Mutating a nanobody against an HTH asnC-type domain-containing protein

The nanobody studied here covers a helix and a neighboring strand on its target, an HTH asnC-type domain-containing protein. This surface mixes nonpolar side chains with several acidic ones and a histidine.

Target sequence: MSLLHGLDELDLKILFELTKDGHITVPLLSKKLGSNASVLYSRIKRLERRKLIKKFTIDIDDSLLGINVKATVGINRDPKLKVEIHKKLMEVSAIISISEVTGRFDIMMQVHTKDLEELHMVVIDKIGKIDGIQNTETFVELQKTDKDPFYLINDTKI

Starting nanobody: QVQLQESGGGSVQAGGSLKLSCAASGRTFIIYAMGWFRQAPGQDREFVATIFWSGSTRYADSVKGRFTISRDNAKNTGYLQMNSLKPEDTAVYYCAAYVSYYSNPNTFRLYWGQGTQVTVSS

Backbone model:
């Protein structure tokens, strides 16, 4: 059963293995999946051409780089200043991502800093001073557990 | 909810001094950082100074050596001593506080005061 038009069970297995190890070689993937290597290579290239695979990247242990605080920052903002606010937020290096959301906040951001003092300074000095920002709430991440996306798992009986 | 009330603004001649106060009131909270920002007409709001619960301070380069930030944790009040004032210090000064409640110490909220006018005449 496919979640998207044109994807079959093998495509989903390929995607799942690549999410676990994007550096896996096609020969090893062939062995794991019991599929011909040239078929797998062709499938991966097709997935890249269709932009279903957008990019390959790495996952870094940020604490080894001295980044010890991660937080989610929610804000409300004057809708008349939406474009200016987004532009200024993009200039804040400690902001890792910006999401416009539905619900109580207008924008939710991921912020990474060395420590709590830097987090407080980023929120007060870099974010809170921007004209048009109204409410700000910061949630410090204590632990994060990632799970596999259900739609990439071949057996979905859960 | 936390309310911030600034006081101590006014008019002074260049070279003079003013001391701003920011009193925080409301339900049980800890002020992790308290700071001052200023905004002159037609300009963006500018960072002036911040003091943390630890006593650590940060200052904008334009005010270093002239301004001193302090806090009285028992009164939940922050102070900004402004010496050697210049006409370019003329602005509305806003207090900001970054607080958490005892019941939720890992969630922080930013509150702003309504501002107090400082005018420095040449």
């Amino acid at each position: 059963m496919s979640l998207l038009h044109g994807l079959d069970e093998l495509d989903l297995k390929i995607l799942f293995e690549l999410t676990k190890d994007g550096h896996i070689t096609v020969p090893l993937l062939s062995k794991k999946l019991g599929s011909n290597a040239s078929v797998l290579y062709s499938r991966i290239k097709r997935l890249e051409r269709r932009k279903l695979i957008k990019k390959f990247t790495i996952d870094i242990d940020d604490s080894l780089l001295g980044i010890n605080v991660k937080a989610t920052v929610g804000i409300n903002r004057d809708p008349k200043l939406k474009v200016e606010i987004h532009k200024k937020l993009m200039e804040v290096s400690a902001i890792i991502s910006i999401s416009e959301v539905t619900g109580r906040f207008d924008i939710m951001m991921q912020v990474h800093t060395k420590d709590l003092e830097e987090l407080h300074m980023v929120v007060i000095d870099k974010i809170g001073k921007i004209d048009g920002i109204q409410n700000t709430e910061t949630f410090v991440e204590l632990q994060k557990t990632d799970k596999d996306p259900f739609y990439l798992i071949n057996d979905t009986k859960i | 909810q936390v309310q911030l009330q600034e006081s101590g603004g006014g008019s002074v001649q260049a070279g003079g001094s003013l001391k701003l106060s920011c009193a925080a009131s409301g339900r049980t909270f800890i002020i992790y950082a308290m700071g001052w920002f200023r905004q002159a007409p037609g300009q963006d709001r500018e960072f002036v100074a911040t003091i943390f619960w630890s006593g650590s301070t940060r200052y904008a380069d334009s005010v270093k050596g002239r301004f001193t930030i302090s806090r009285d944790n028992a009164k939940n009040t922050g102070y900004l001593q402004m010496n050697s004032l210049k006409p370019e210090d003329t602005a509305v000064y806003y207090c900001a506080a970054y607080v958490s409640y005892y019941s939720n110490p890992n969630t922080f909220r930013l509150y702003w005061g309504q501002g107090t006018q400082v005018t420095v005449s040449s």

All structures and binding outcomes described here are computed predictions, not measurements. Residues are numbered sequentially along each chain, not by an antibody scheme. Mutations are always in the nanobody, and each design is built on and compared with the reference, the best design so far.

In which direction do Tyr32 to Trp and Arg109 to Asn together shift affinity for the target?

Prediction: Downward; affinity likely drops, and the starting nanobody stays the reference. Tyr32 in CDR1 rests against target His120, while Arg109 in CDR3 forms a salt bridge with target Glu137, close to the like charge of target Arg104. The mutant cannot be placed reliably. Losing the bridge or crowding the histidine could each be responsible.

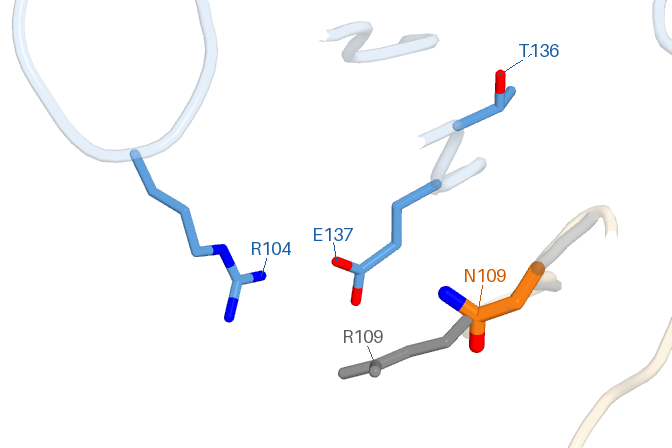
Arg109 to Asn, with the old side chain in gray, the new one in orange, and target Arg104, Thr136 and Glu137 in blue. Here and below, any dashes link polar atoms that lie close in one sampled model; the discussion ignores those that don't recur across predictions.

How is binding affected by Thr107 to Pro with Phe108 to Asn?

Prediction: Very negatively, so neither is kept. In the reference's CDR3, Thr107 touches target Phe139. Phe108 lies against target His120, Thr138 and Val140 and shares a backbone hydrogen bond with Thr138. No dependable binding mode emerges for the mutant. Proline may distort the paired backbone, and asparagine lacks the ring's broad nonpolar face.

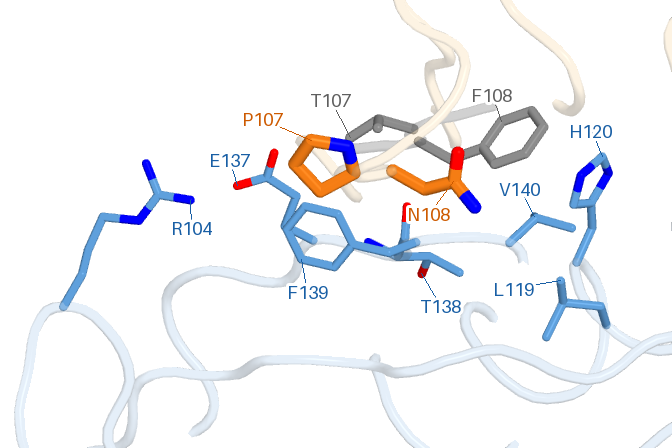
Thr107 to Pro and Phe108 to Asn, overlaid on the reference pose near target His120, Thr138, Phe139 and Val140.

Does binding get worse or better with Ala33 to Met and Asn106 to Phe?

Prediction: Better, most likely, and this design becomes the reference. Both old residues only graze the target. Met33 in CDR1 now reaches target His120 and Ile124, while Phe106 in CDR3 meets target Val140 and Leu142 and pairs its backbone with Val140. Nanobody Ala96 also gains a contact with target Ile124 as Tyr98 loses one. The larger nonpolar side chains probably fill unused space, though their contributions cannot be separated.

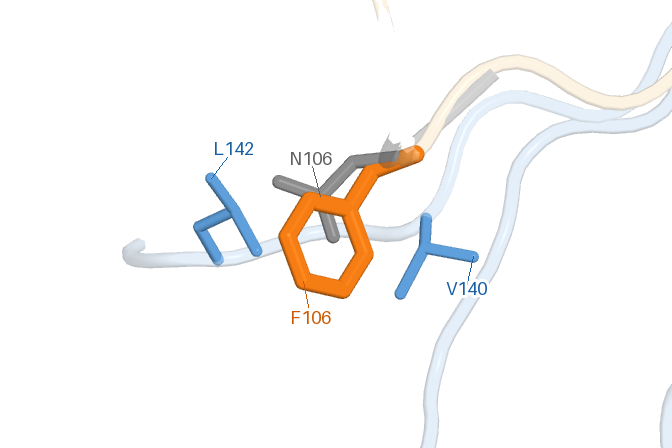
Asn106 to Phe beside target Val140 and Leu142.

Leu110 to Gln: keep or toss, binding-wise?

Prediction: Toss; binding is expected to worsen greatly. Leu110 in CDR3 sits against target Ile124 and Thr136, with a backbone hydrogen bond to the latter. With glutamine, the nanobody's position becomes uncertain. A polar amide presumably fits poorly beside the isoleucine, where it would shed water for little return.

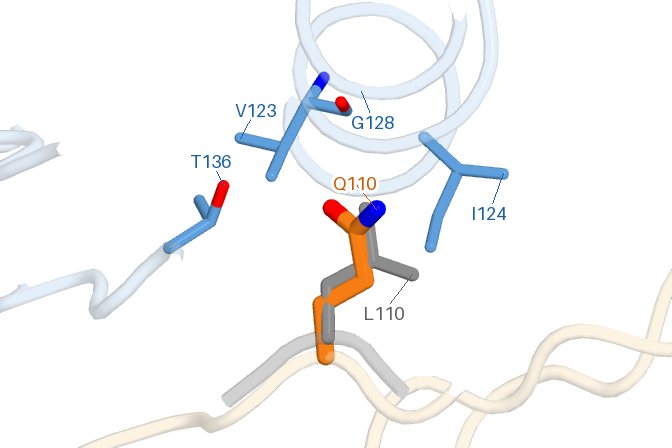
Leu110 to Gln among target Val123, Ile124, Gly128 and Thr136.

Is Tyr32 to His with Phe108 to Arg an upgrade over the reference for binding?

Prediction: No, it is a large predicted downgrade, and both are discarded. Both original rings touch target His120, and Phe108 also spans across to the target strand. The mutant yields no trustworthy complex. A charge in the phenylalanine's place is a plausible cause, but this pair does not isolate it.

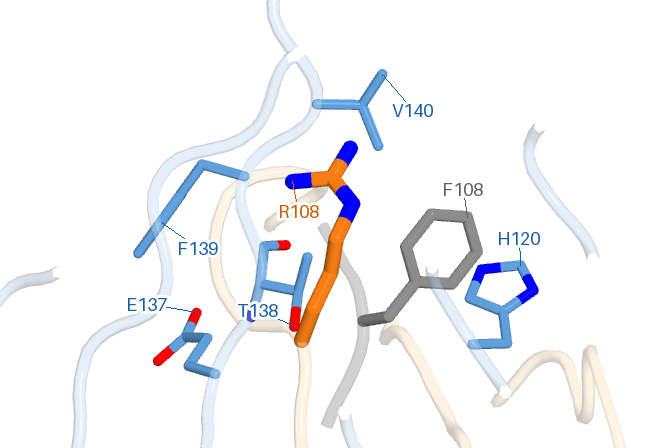
Phe108 to Arg, superimposed on the reference pose with target His120 and Glu137 through Val140.

In which direction does Tyr98 to Asp shift affinity?

Prediction: Upward; affinity likely rises, and Asp98 joins the reference. Tyr98 in CDR3 contacts target His120 and Val123 and hydrogen-bonds to target Thr138. Aspartate gives up Val123 and Thr138 but stays against His120 and forms a hydrogen bond with it. A carboxylate is a good partner for a histidine ring, and that pairing seems to be worth more here than aromatic bulk.

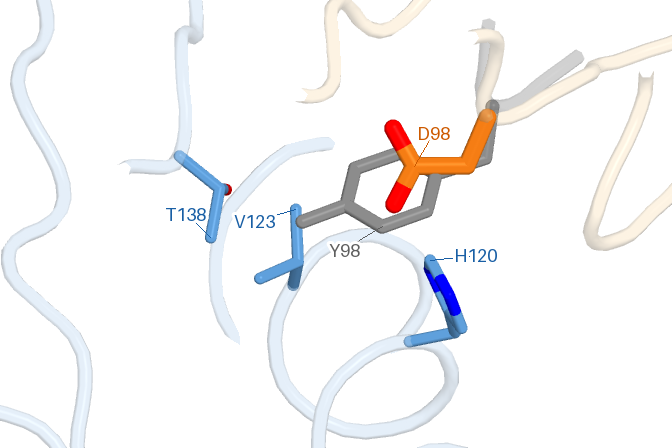
Tyr98 to Asp with target His120, Val123 and Thr138.

How is binding affected by Ala33's successor changing again, Met33 to Phe, along with Thr50 to Trp?

Prediction: Negatively, so the reference stands. Phe33 retains target His120 and Ile124 and adds Met121, while Trp50 in CDR2 retains target Met121 and adds Glu117. Nearby, however, nanobody Phe52 shifts from target Met121 to His120, and nanobody Arg58 loses its salt bridge with target Glu118. The two bulky rings may gain contact by displacing well-placed neighbors.

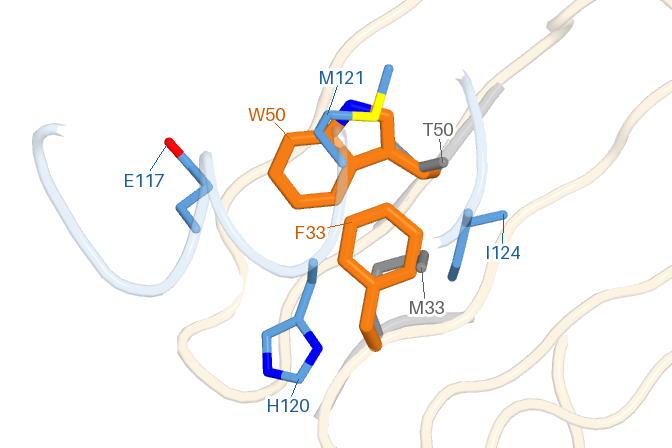
Met33 to Phe and Thr50 to Trp facing target Glu117, His120, Met121 and Ile124.

Does binding get worse or better with Leu110 to Thr?

Prediction: Most likely neither, and leucine stays. Threonine preserves the contacts with target Ile124 and Thr136, including the backbone hydrogen bond. Nanobody Phe108 meanwhile trades target Val140 for Leu119 and Val123. Although polar, threonine is compact and has a methyl group, which may explain why it is tolerated where glutamine is not.

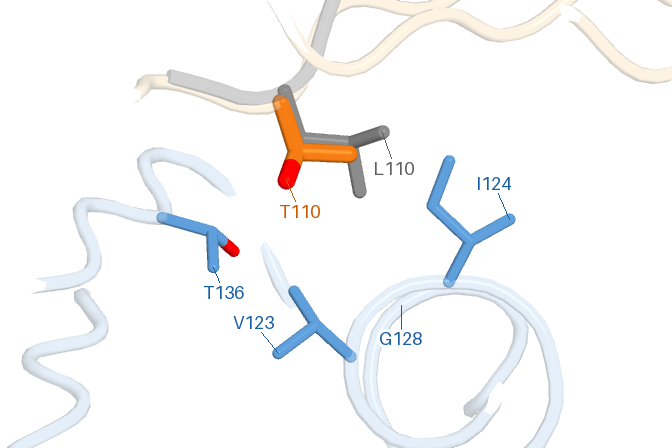
Leu110 to Thr near target Val123, Ile124, Gly128 and Thr136.

Phe108 to Leu with Leu110 to Met: keep or toss?

Prediction: Toss; modelled binding worsens sharply. Leu108 keeps target His120 and the backbone bond to Thr138, but no longer lies snugly against Thr138 or Val140. Met110 still touches target Ile124 and Thr136 and adds Gly128, yet loses the backbone bond to Thr136. Both mutations preserve nonpolar character, so shape seems to matter along the target strand, though either could account for the loss.

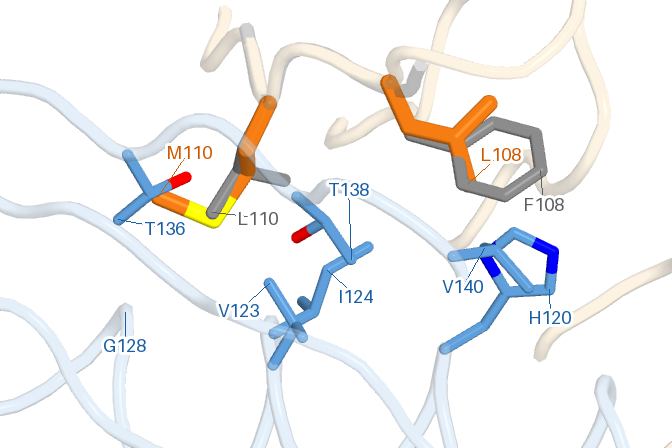
Phe108 to Leu and Leu110 to Met with target His120, Ile124, Thr136, Thr138 and Val140.

Is Phe52 to Trp with Leu110 to Val an upgrade for binding?

Prediction: No, it is likely a sideways move, and neither is carried forward. In CDR2, Trp52 keeps target Glu117 and exchanges Met121 for Leu116 and His120. Val110 preserves leucine's contacts and adds target Val123. The salt bridge from nanobody Arg58 to target Glu118 disappears, so gains and losses may cancel.

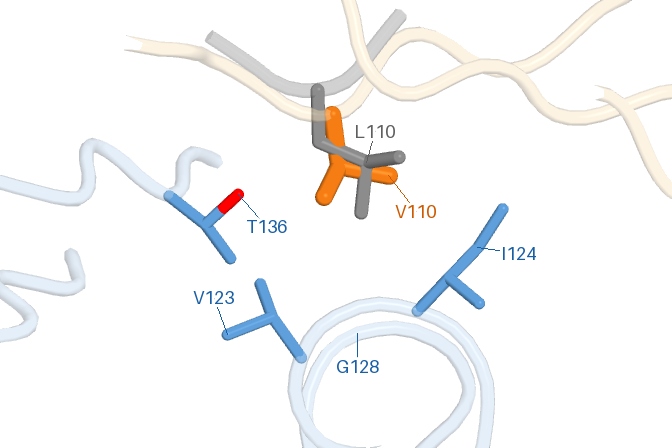
Leu110 to Val beside target Val123, Ile124, Gly128 and Thr136.

In which direction do Ser56 to Gly and Phe108 to Val shift affinity?

Prediction: Downward; affinity likely drops, leaving the reference unchanged. Glycine removes a CDR2 hydrogen bond to target Glu117 and makes no lasting contact in its place. Val108 holds target His120 and the backbone bond to Thr138 but loses the ring's fit against Thr138 and Val140. Nanobody Thr107 also parts from target Glu137. Losses on both helix and strand may contribute.

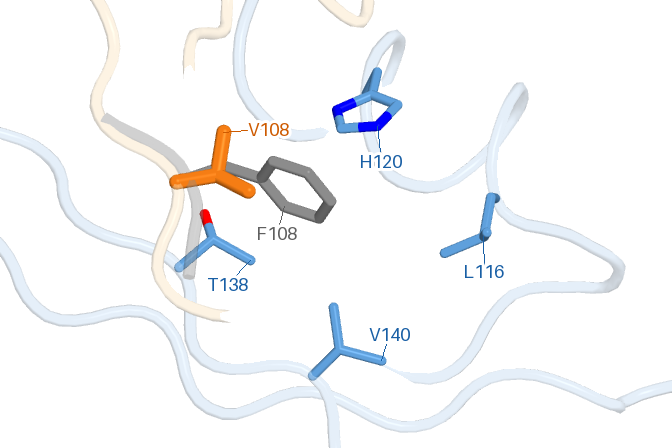
Phe108 to Val with target Leu116, His120, Thr138 and Val140.

How is binding affected by Phe108 to Arg alone?

Prediction: Very negatively, and phenylalanine stays. Without the ring against target His120, Thr138 and Val140, the nanobody has no reliable placement. This time the effect belongs to one mutation. A flexible, charged side chain apparently cannot replace a flat nonpolar one between helix and strand.

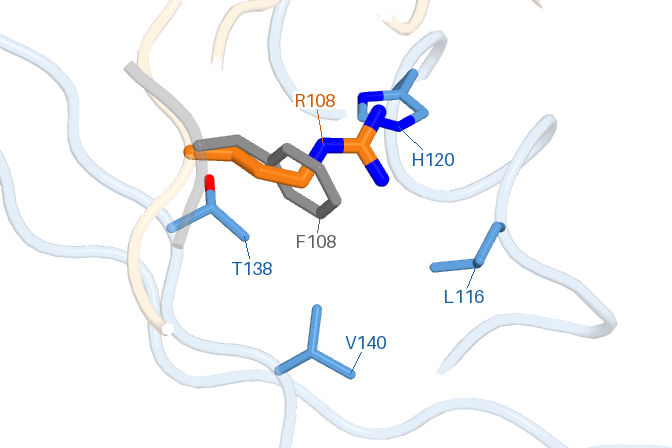
Phe108 to Arg, overlaid on the reference pose among target Leu116, His120, Thr138 and Val140.

Does binding get worse or better with Phe106 to Val and Phe108 to His?

Prediction: Much worse, most likely, so both are dropped. In the reference, Phe106 touches target Leu142, Phe108 bridges helix and strand, and both pair with the strand's backbone. The mutant's contacts are too uncertain to read. Valine has less reach, and histidine, though aromatic, is smaller and more polar than phenylalanine; either could undermine the fit.

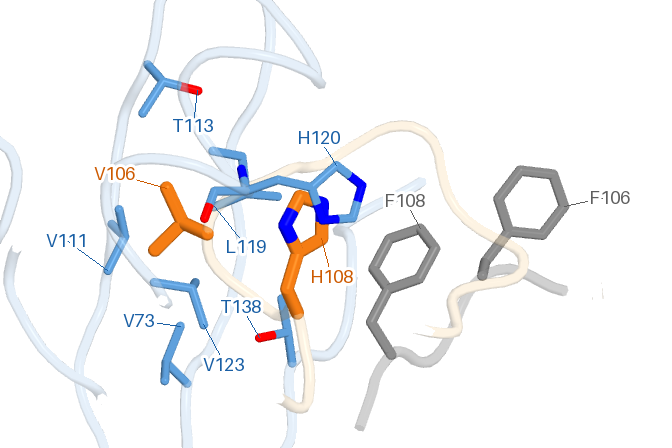
Phe106 to Val and Phe108 to His, placed on the reference pose with target residues including Leu119, His120, Val123 and Thr138.

Tyr32 to Asp with Ser56 to Asn: keep or toss?

Prediction: Keep; binding is expected to improve, and both enter the reference. Asp32 touches target His120 as tyrosine does. Asn56 maintains the hydrogen bond to target Glu117 and now also rests against that residue. Elsewhere, nanobody Arg109 no longer sits close to target Arg104. A closer fit and less charge repulsion may both help, but neither mutation can be credited alone.

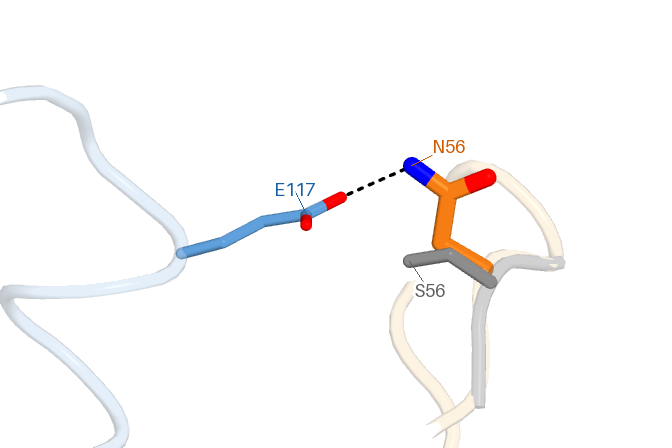
Ser56 to Asn beside target Glu117.

Is Phe106 to Lys an upgrade over the reference for binding?

Prediction: No, it is a steep predicted downgrade, and Phe106 remains. Phenylalanine leans on target Leu142 while its backbone bonds to target Val140; the lysine design has no convincing docked arrangement. Lysine could in principle make the same backbone bond, so the likelier problem is a charge replacing a ring beside nonpolar residues.

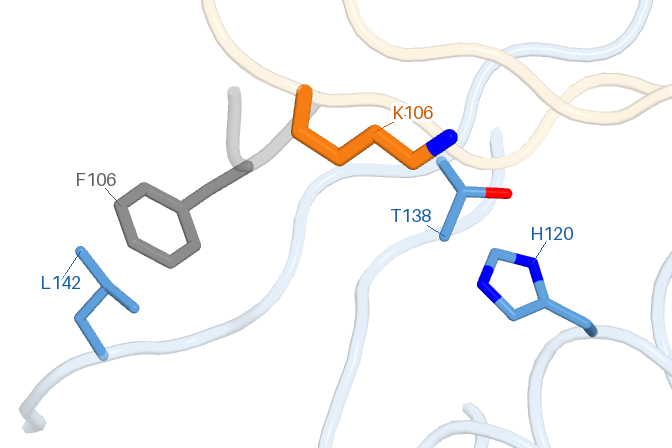
Phe106 to Lys, superimposed on the reference pose with target His120, Thr138 and Leu142.

In which direction does Leu110 to Thr shift affinity, now that the reference carries Asp32 and Asn56?

Prediction: Neither direction; affinity is likely unchanged, and leucine is retained. Threonine keeps target Ile124, Thr136 and the backbone bond, but misses Gly128. Nanobody Phe108 again swaps target Val140 for Leu119 and Val123, and nanobody Arg109 is once more near target Arg104. These shifts appear to be minor or to offset each other.

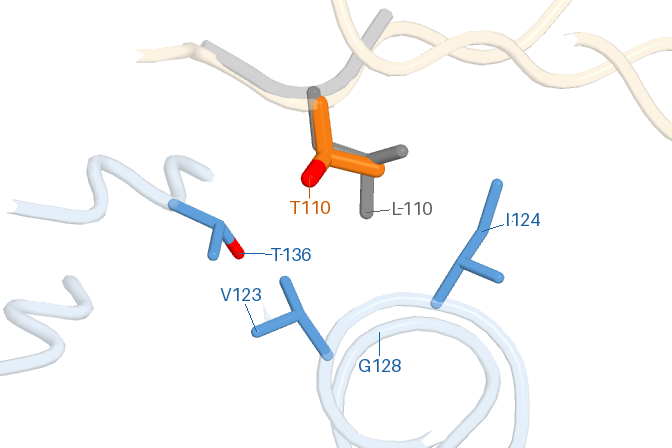
Leu110 to Thr with target Val123, Ile124, Gly128 and Thr136.

The best design overall combines Tyr32 to Asp, Ala33 to Met, Ser56 to Asn, Tyr98 to Asp and Asn106 to Phe. It is predicted to bind far better than the starting nanobody, and its interface is modelled with confidence.

Final nanobody: QVQLQESGGGSVQAGGSLKLSCAASGRTFIIDMMGWFRQAPGQDREFVATIFWSGNTRYADSVKGRFTISRDNAKNTGYLQMNSLKPEDTAVYYCAADVSYYSNPFTFRLYWGQGTQVTVSS

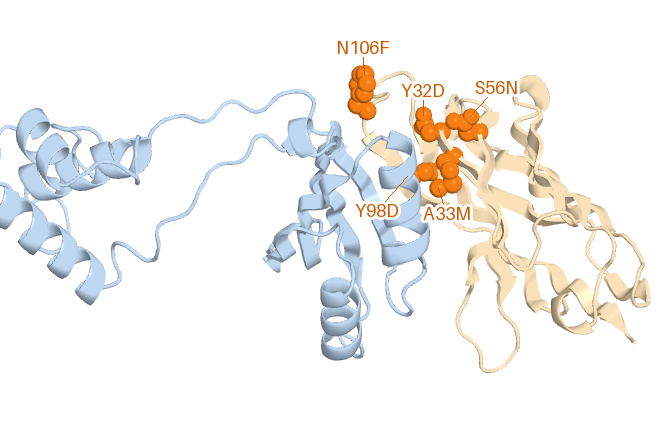
The final complex, with the target in pale blue, the nanobody in pale orange, and side chains that differ from the start as orange spheres.

Along the target strand, the predictions favor a CDR3 whose residues 106, 108 and 110 pair backbones with target Val140, Thr138 and Thr136. Phenylalanine is preferred at 106 and 108. Every design replacing Phe108 fares worse, although only arginine is tested alone. Position 110 accepts leucine, threonine and, in a paired design, valine, suggesting a preference for branched side chains with some nonpolar surface. Nanobody Arg109 supplies a salt bridge to target Glu137.

Along the helix, the predictions favor nonpolar cover for target Met121 and Ile124, provided by nanobody Met33 and Phe52 and by framework Phe37, Phe47 and Trp112. They favor small polar partners elsewhere: Asp98 for target His120, with Asp32 alongside, and Ser54 and Asn56 for target Glu117, while nanobody Arg58 pairs with target Glu118. They argue against positive charge at nanobody positions 106 and 108, glutamine at 110, and bulky rings at 33 and 50 together.